Engineer: The target is the HTH-type transcriptional regulator MtrR. The site mixes hydrocarbon and aromatic side chains, mostly on helices, with histidines and charged groups. A nanobody has to cover the greasy parts without stranding the polar ones away from water.

The target sequence is: MLLPMNTETQHRKKDPIRLYQQLLESAAMIAGRDGIAALSLNAVAREAGVSKGGLLHHFPNKQALIYALFARLLAIMEEAIAALMQKDNISYGRFTRAYVNYLSALTDTQESRQLMVLSLAMPDEPVLRKCWRDWMLGHLANGDELDNSPTGTLVRYTADGIWLSELTEGITMSPEHRQALVDSLNKMTLPA

The starting nanobody is: EVQLVESGGGLVQAGGSLRLFCAASGFTFRLHVMAWLRQAPGKRREWVADIFLAYITNYADSVKDRFTISRDNAKNTVSLQMNSLKPEDTAIYFCARPGDGLVIVGSRDDEVYAYWGQGTQVTVSS

Co-folded model of the target and the binder:
Amino acid sequence: MLLPMNTETQHRKKDPIRLYQQLLESAAMIAGRDGIAALSLNAVAREAGVSKGGLLHHFPNKQALIYALFARLLAIMEEAIAALMQKDNISYGRFTRAYVNYLSALTDTQESRQLMVLSLAMPDEPVLRKCWRDWMLGHLANGDELDNSPTGTLVRYTADGIWLSELTEGITMSPEHRQALVDSLNKMTLPA
Amino acid sequence: EVQLVESGGGLVQAGGSLRLFCAASGFTFRLHVMAWLRQAPGKRREWVADIFLAYITNYADSVKDRFTISRDNAKNTVSLQMNSLKPEDTAIYFCARPGDGLVIVGSRDDEVYAYWGQGTQVTVSS
């Protein structure tokens, strides 16, 4: 039985989207595991099992890689928050509730560690700080009076604090205590 | 339905400037990568620039420091300011967006773009 050469030749043509995503996943793993200082073009190529030439086609330097990695993680976060908002029938405080519930669902996961590493890199990356600020301001511009109130700010900052504390100090609250805290935050975003 | 409509093309003398616009509809504009590509006669389509969230921008080496990509999320438009134009910039310019669920920045592969405008002609004369 003959196997057509055309089938193997057609399958040898790489999917550029899959390769791009594979490189970014490898970069995210290195950054989350070893920190941003360990991120290099050579390390990403080795982790992904691709040639340096294949990587350089997409990422000519480390800065391009960091920007693409940040863009990927921000898009994942945005998609999750948008999905939570779409399911939420209460318009009052909708963005803030989604923000709280997204962050509270991030436990000690690899994705949460990757987000932390990039968040900690932002002080040295003015472009990334601007992107984050504009992402937040974009939601607030479309948000309601709760989202733009001191209460909305308090709730979002508390959600940030829970997320950061669990990653830096470990889990110190009982699951029941943690759930009560998240429930209280959500209640603060609802109409009286 | 995703729609992209370019405008602003025309004839300009070498050294001149031109600004292209792309009007976008049918998707959540501010959350998507937008790109400009171009195709000169007899040549393959060439990536020019892309933009994500207004501040993450990338440019082809051939246009860096002469072209500036920007976006207006209130008007759902992406723009390409083209300065110091050369005859080599003569091409049909296309506005494009990656496929659904993809955030791909800085990629030179035009296969990542699923949605395209009809293009606008830029002609640079000596």

Analyst: Every structure and binding outcome here comes from computation, and none from measurement. Numbering runs sequentially along each chain, without an antibody scheme. Each mutant carries a swap in the template, meaning the best nanobody so far.

Engineer: What does valine 105 to methionine do, in the binder's CDR3 loop?

Analyst: Predicted binding is essentially unchanged, and the template keeps valine. Both residues make a backbone hydrogen bond to target Tyr20, though methionine gives up the packing on target Ala68. A bond made by the backbone may be why a different side chain is tolerated.

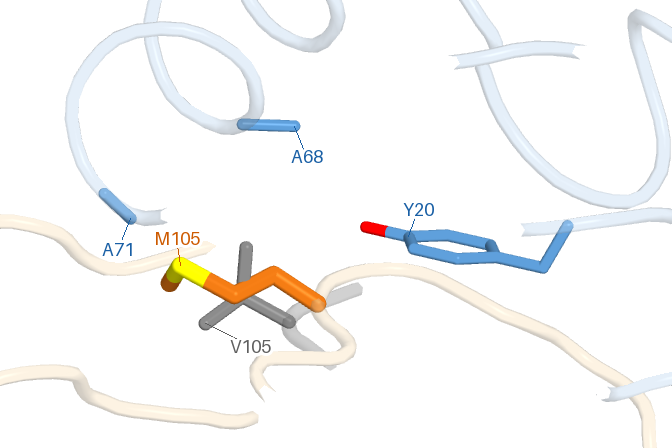
Valine 105 to methionine near target Tyr20, Ala68 and Ala71, with the old side chain gray, the new one orange and target residues blue. These views use one predicted model apiece and draw its polar contacts as dashes; the text counts only contacts that most of the models share.

Engineer: And its neighbour, glycine 106 to leucine?

Analyst: That is expected to reduce affinity sharply. Glycine only grazes target His58, and with leucine the complex has no reliable predicted arrangement. The loop may lack room for a side chain, or need a bend that glycine adopts easily.

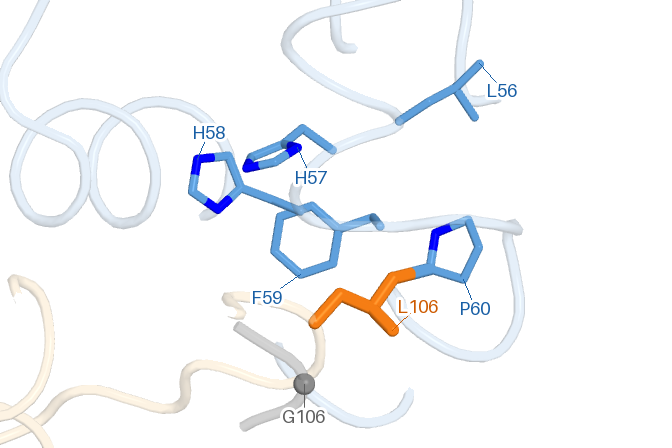
Glycine 106 to leucine, beside the target stretch from Leu56 to Pro60.

Engineer: In CDR2, what about phenylalanine 52 to tryptophan?

Analyst: This mutant is much less likely to bind, by the model. Phenylalanine rests against target Ala71, whose small side chain lets a ring approach the helix. The mutant cannot be placed with confidence, so crowding by the larger ring is only an inference.

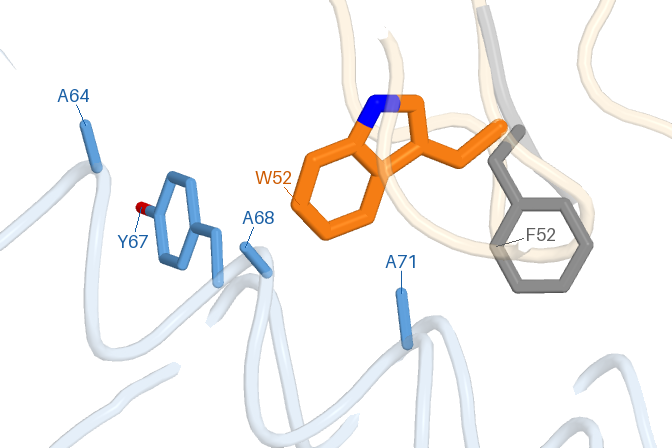
Phenylalanine 52 to tryptophan, laid onto the template's pose near target Tyr67, Ala68 and Ala71.

Engineer: How does isoleucine 104 to phenylalanine fare in CDR3?

Analyst: Predicted binding is reduced. Isoleucine sits against target Ile17 and Tyr20, while phenylalanine yields no dependable pose. Both are hydrophobic, which suggests that shape matters on this patch.

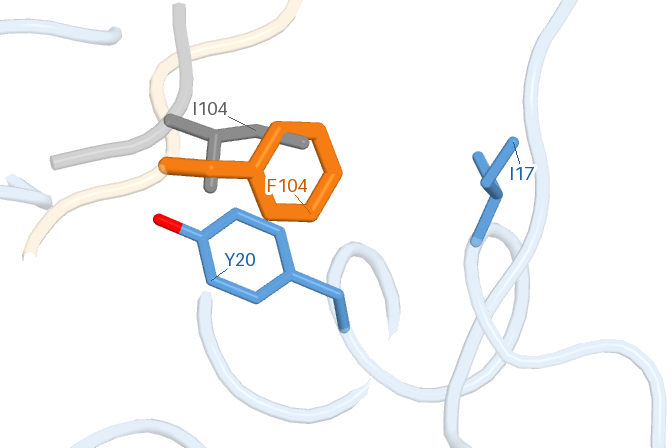
Isoleucine 104 to phenylalanine, with target Ile17 and Tyr20.

Engineer: And valine 103 to methionine?

Analyst: It is predicted to be very harmful. Valine covers target Ala71 and Ala75, a helical turn apart, and the mutant's placement is uncertain. A compact side chain probably suits that shallow surface better than a long, flexible one.

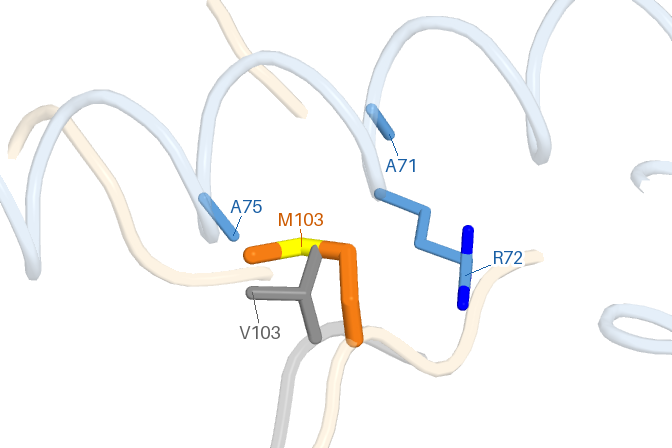
Valine 103 to methionine, with target Ala71, Arg72 and Ala75.

Engineer: Further along CDR3, what comes of valine 112 to asparagine?

Analyst: Predicted binding is greatly reduced. Valine makes a nonpolar contact with target Ile17, and the asparagine mutant has no convincing pose. An amide there would presumably shed water without finding a hydrogen-bond partner.

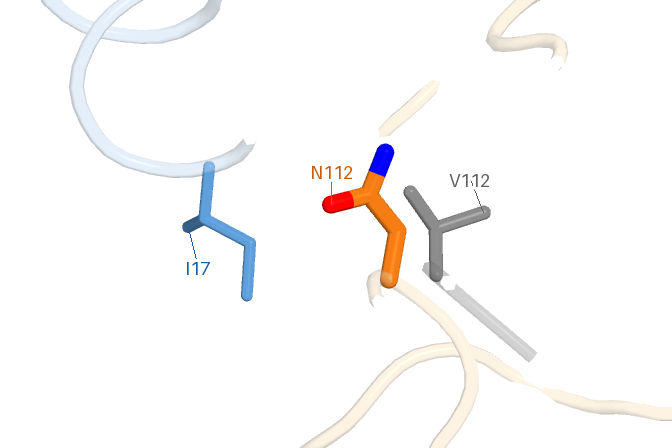
Valine 112 to asparagine, beside target Ile17.

Engineer: What about arginine 30 to glycine, in CDR1?

Analyst: The model makes it far less likely to bind, so the template is still the starting design. Arginine only brushes target His139 and Asn142, yet the glycine mutant cannot be reliably positioned. Such faint contacts don't explain so large an effect.

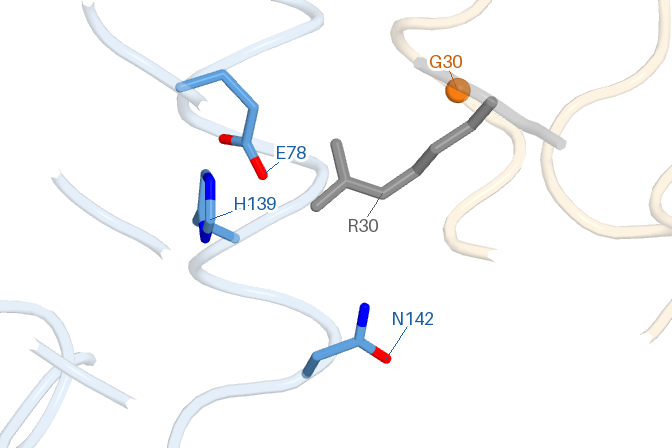
Arginine 30 to glycine, with target Glu78, His139 and Asn142.

Engineer: And histidine 32 to serine, in the same loop?

Analyst: That is expected to enhance affinity, and Ser32 joins the template. Neither residue steadily touches the target. Elsewhere, binder Ser107 gains a hydrogen bond to target His58, and binder Leu53 leaves target Leu74. Both shifts also accompany methionine 105 without benefit, so they don't settle the cause. The smaller residue may help the loops sit together.

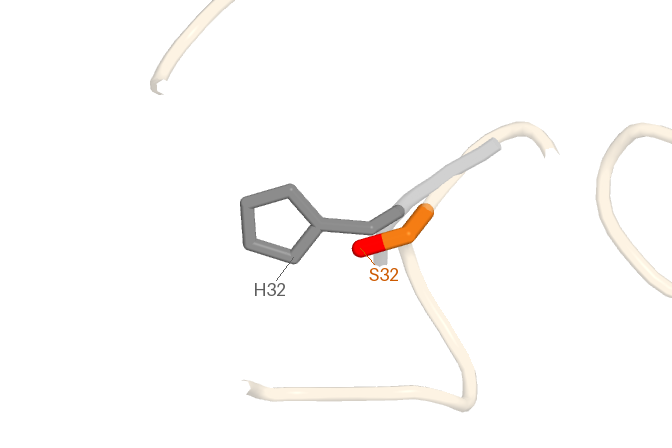
Histidine 32 to serine, with no target residue close enough to draw.

Engineer: On that template, what does isoleucine 104 to leucine do?

Analyst: It is predicted to be harmless, with no gain, so isoleucine stays. Leucine keeps the packing on target Ile17 and Tyr20, as suits a hydrocarbon of the same size. Binder Val105 loses contact with target Ala68, and binder Ser107 its bond to target His58, at no apparent cost.

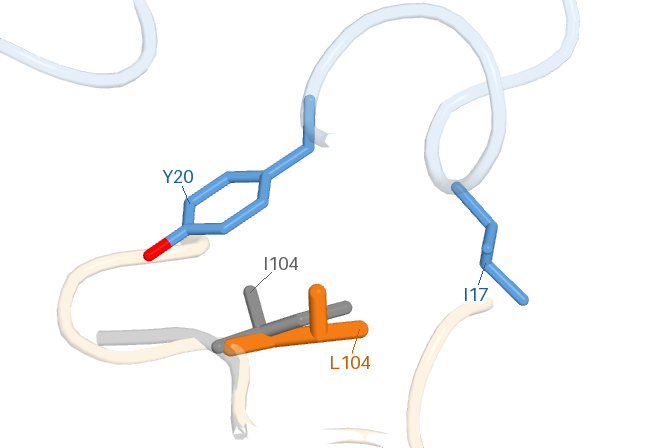
Isoleucine 104 to leucine, with target Ile17 and Tyr20.

Engineer: And isoleucine 104 to glutamate?

Analyst: Expected affinity falls steeply, and no trustworthy pose emerges. The swap puts a carboxylate where hydrocarbon meets target Ile17 and Tyr20, and burying that charge is probably costly.

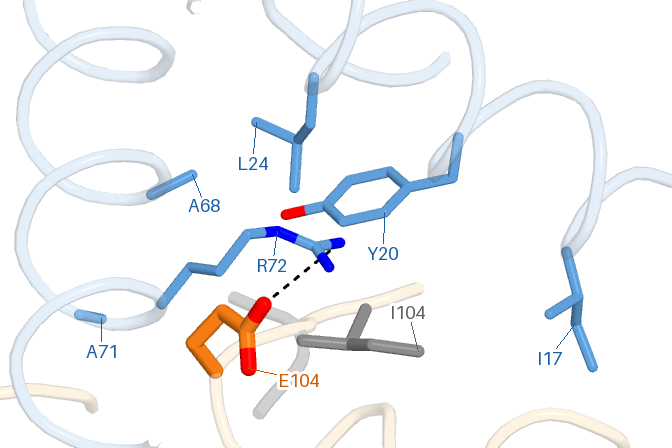
Isoleucine 104 to glutamate, among target residues including Ile17, Tyr20 and Leu24.

Engineer: What about proline 98 to valine, near the start of CDR3?

Analyst: Predicted binding is about the same, and proline is retained. Neither residue has a lasting target contact, and the loop seems not to need proline's rigidity. The bond from binder Ser107 to target His58 again disappears without a clear penalty.

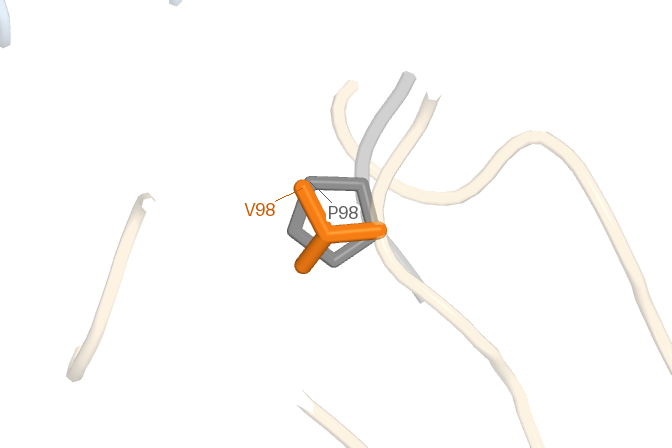
Proline 98 to valine, with no target residue near enough to show.

Engineer: How does glutamate 111 to arginine fare in that loop?

Analyst: It is predicted to be helpful, and Arg111 is carried forward. Like glutamate, arginine lies against target Pro16, but it adds a hydrogen bond to the backbone of target Lys14. Its long side chain can donate to a carbonyl, which a carboxylate cannot, and that may contribute.

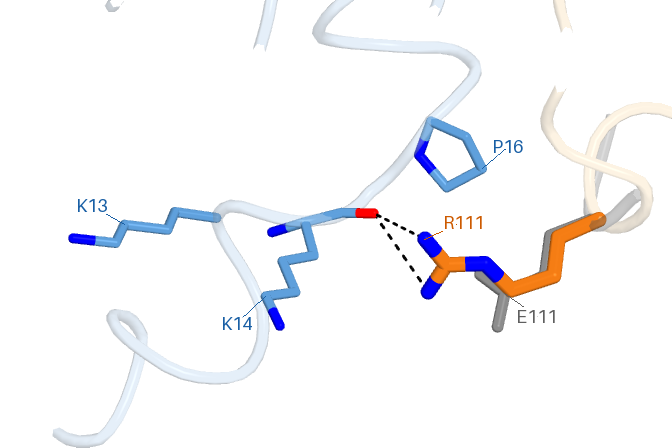
Glutamate 111 to arginine, with target Lys13, Lys14 and Pro16.

Engineer: And next door, aspartate 110 to proline?

Analyst: That mutant is about as likely to bind, by the model, so aspartate stays. Neither residue holds a contact with the target. Binder Arg108 and Arg111 lose their hydrogen bonds to the backbones of target Leu56 and Lys14, respectively, which cautions against treating either bond as essential.

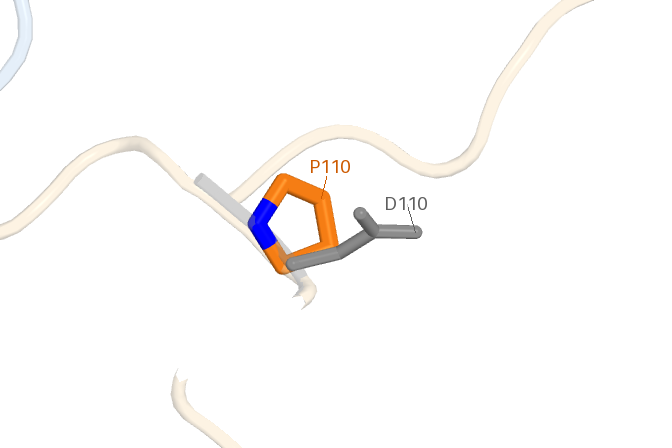
Aspartate 110 to proline, with no target residue within drawing range.

Engineer: What happens with isoleucine 104 to methionine?

Analyst: Predicted binding is greatly reduced. Methionine still meets target Ile17 and Tyr20, and binder Tyr55 gains a hydrogen bond to target Asp134. The same arginine bonds vanish as with proline 110, where the loss is tolerated, so the contacts don't explain this. Perhaps an unbranched, flexible chain fits less snugly than isoleucine or leucine.

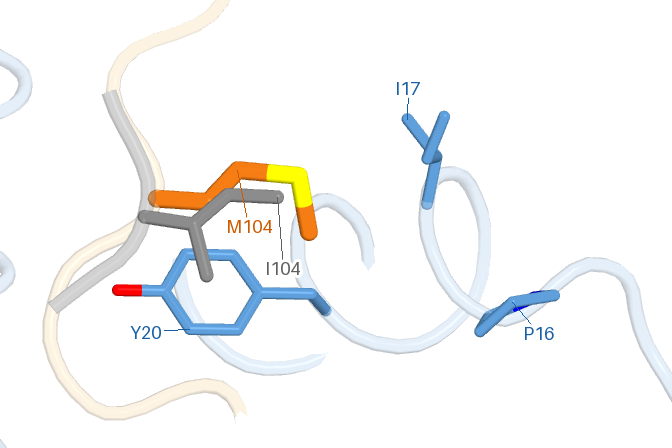
Isoleucine 104 to methionine, with target Pro16, Ile17 and Tyr20.

Engineer: And glycine 106 to aspartate?

Analyst: It is predicted to be very harmful. Glycine lightly touches target His57 and His58 in this template, and aspartate leaves the pose unresolved. Since greasy and charged replacements both fare badly, space or backbone shape is the likelier constraint.

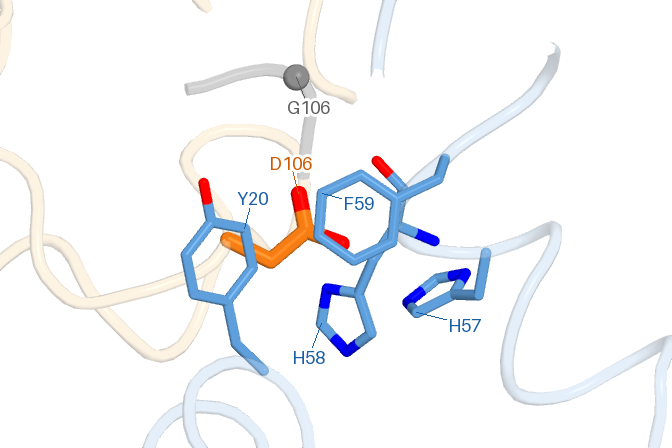
Glycine 106 to aspartate, laid onto the template's pose near target Tyr20, His57 and His58.

Engineer: Back in CDR1, what about arginine 30 to methionine?

Analyst: That is expected to reduce affinity severely. Arginine now lies against target Gly138, whereas methionine finds no steady contact. Binder Arg108 and Arg111 lose their bonds to the target backbone, while binder Tyr55 and Asp109 gain hydrogen bonds. Taken with the glycine result, this hints that arginine's charge or reach matters.

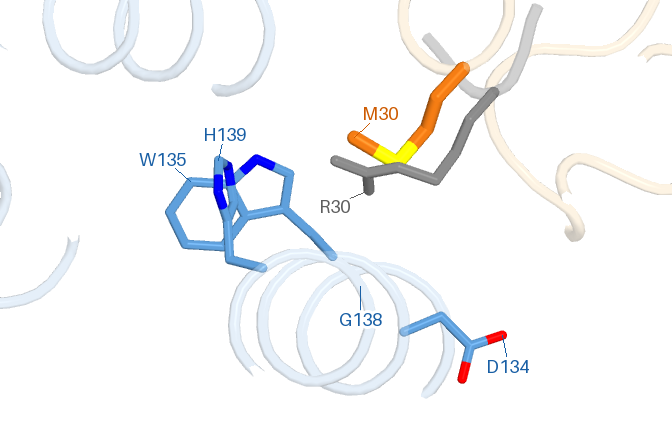
Arginine 30 to methionine, with target Asp134, Trp135, Gly138 and His139.

Engineer: What does serine 107 to isoleucine do in CDR3?

Analyst: The mutant is less likely to bind, by the model, and serine stays. Isoleucine keeps the packing on target Tyr20 and His58 and adds target Pro16, but loses the hydrogen bond to His58. Other mutants shed that bond harmlessly, so bulk may be the trouble. Consistent with a nudged interface, binder Ile56 loses target Tyr67, and binder Arg108 moves its bond from the backbone of target Leu56 to that of His57.

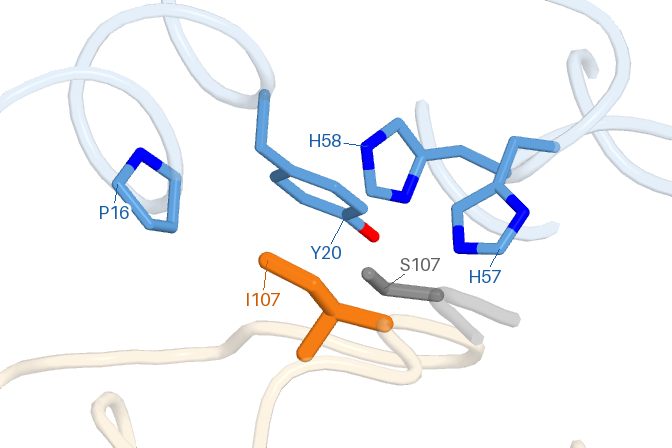
Serine 107 to isoleucine, with target Pro16, Tyr20, His57 and His58.

Engineer: And alanine 54 to arginine, in CDR2?

Analyst: Predicted binding is improved, and the template takes Arg54. Alanine scarcely reaches target Asp134. Arginine packs against it and forms both a salt bridge and a backbone hydrogen bond with it. Giving that carboxylate a positive partner plausibly accounts for the gain.

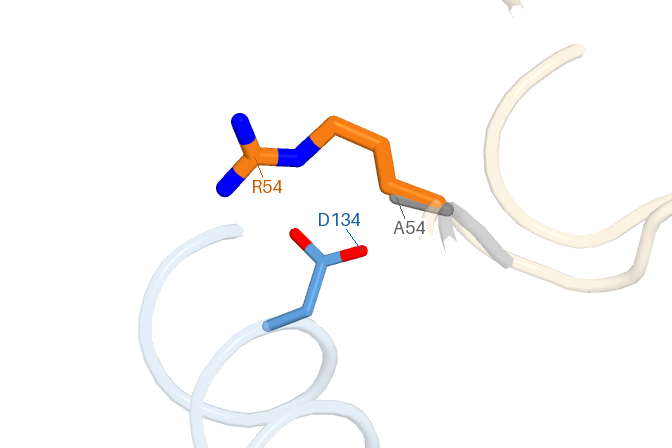
Alanine 54 to arginine, beside target Asp134.

Engineer: Which design comes out best overall?

Analyst: The one combining histidine 32 to serine, glutamate 111 to arginine and alanine 54 to arginine. Its predicted binding is greatly improved over the start, and its interface is modelled with confidence.

Its sequence is: EVQLVESGGGLVQAGGSLRLFCAASGFTFRLSVMAWLRQAPGKRREWVADIFLRYITNYADSVKDRFTISRDNAKNTVSLQMNSLKPEDTAIYFCARPGDGLVIVGSRDDRVYAYWGQGTQVTVSS

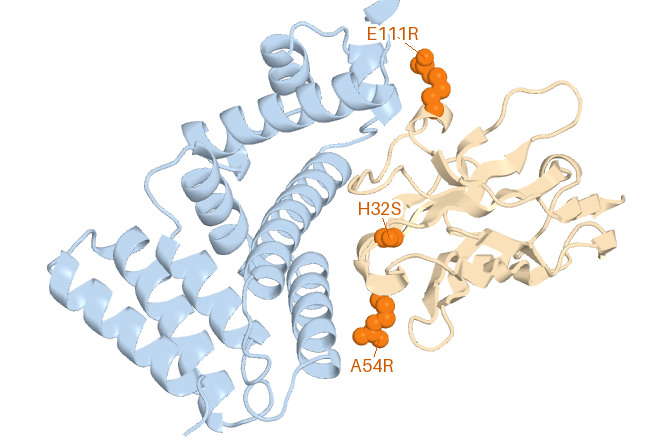
The whole final complex, with the target pale blue, the binder pale orange and the side chains that differ from the start as orange spheres.

Engineer: So what does this target want from a binder?

Analyst: The predictions favor compact, branched hydrocarbons in CDR3: Val103 on target Ala71 and Ala75, isoleucine or leucine at 104 on target Ile17 and Tyr20, and Val112 on target Pro16 and Ile17. Within that loop they favor glycine at 106 and a small serine at 107, beside target His58. The backbone of binder residue 105 bonds to target Tyr20, and binder Arg108 and Asp109 engage target His57.

In CDR2, they favor Phe52 against target Ala71 and Leu74, and Arg54 paired with target Asp134. They also prefer binder Arg30 near target Gly138, serine at 32, and Arg111 on target Pro16, although its bond to target Lys14 is absent from the final model.

The swaps to avoid are those that enlarge binder positions 52, 103, 106 or 107, put polar groups against target Ile17, place a ring or an unbranched chain at 104, or remove Arg30. On this surface, hydrophobic side chains appear to serve only when their size and shape also fit.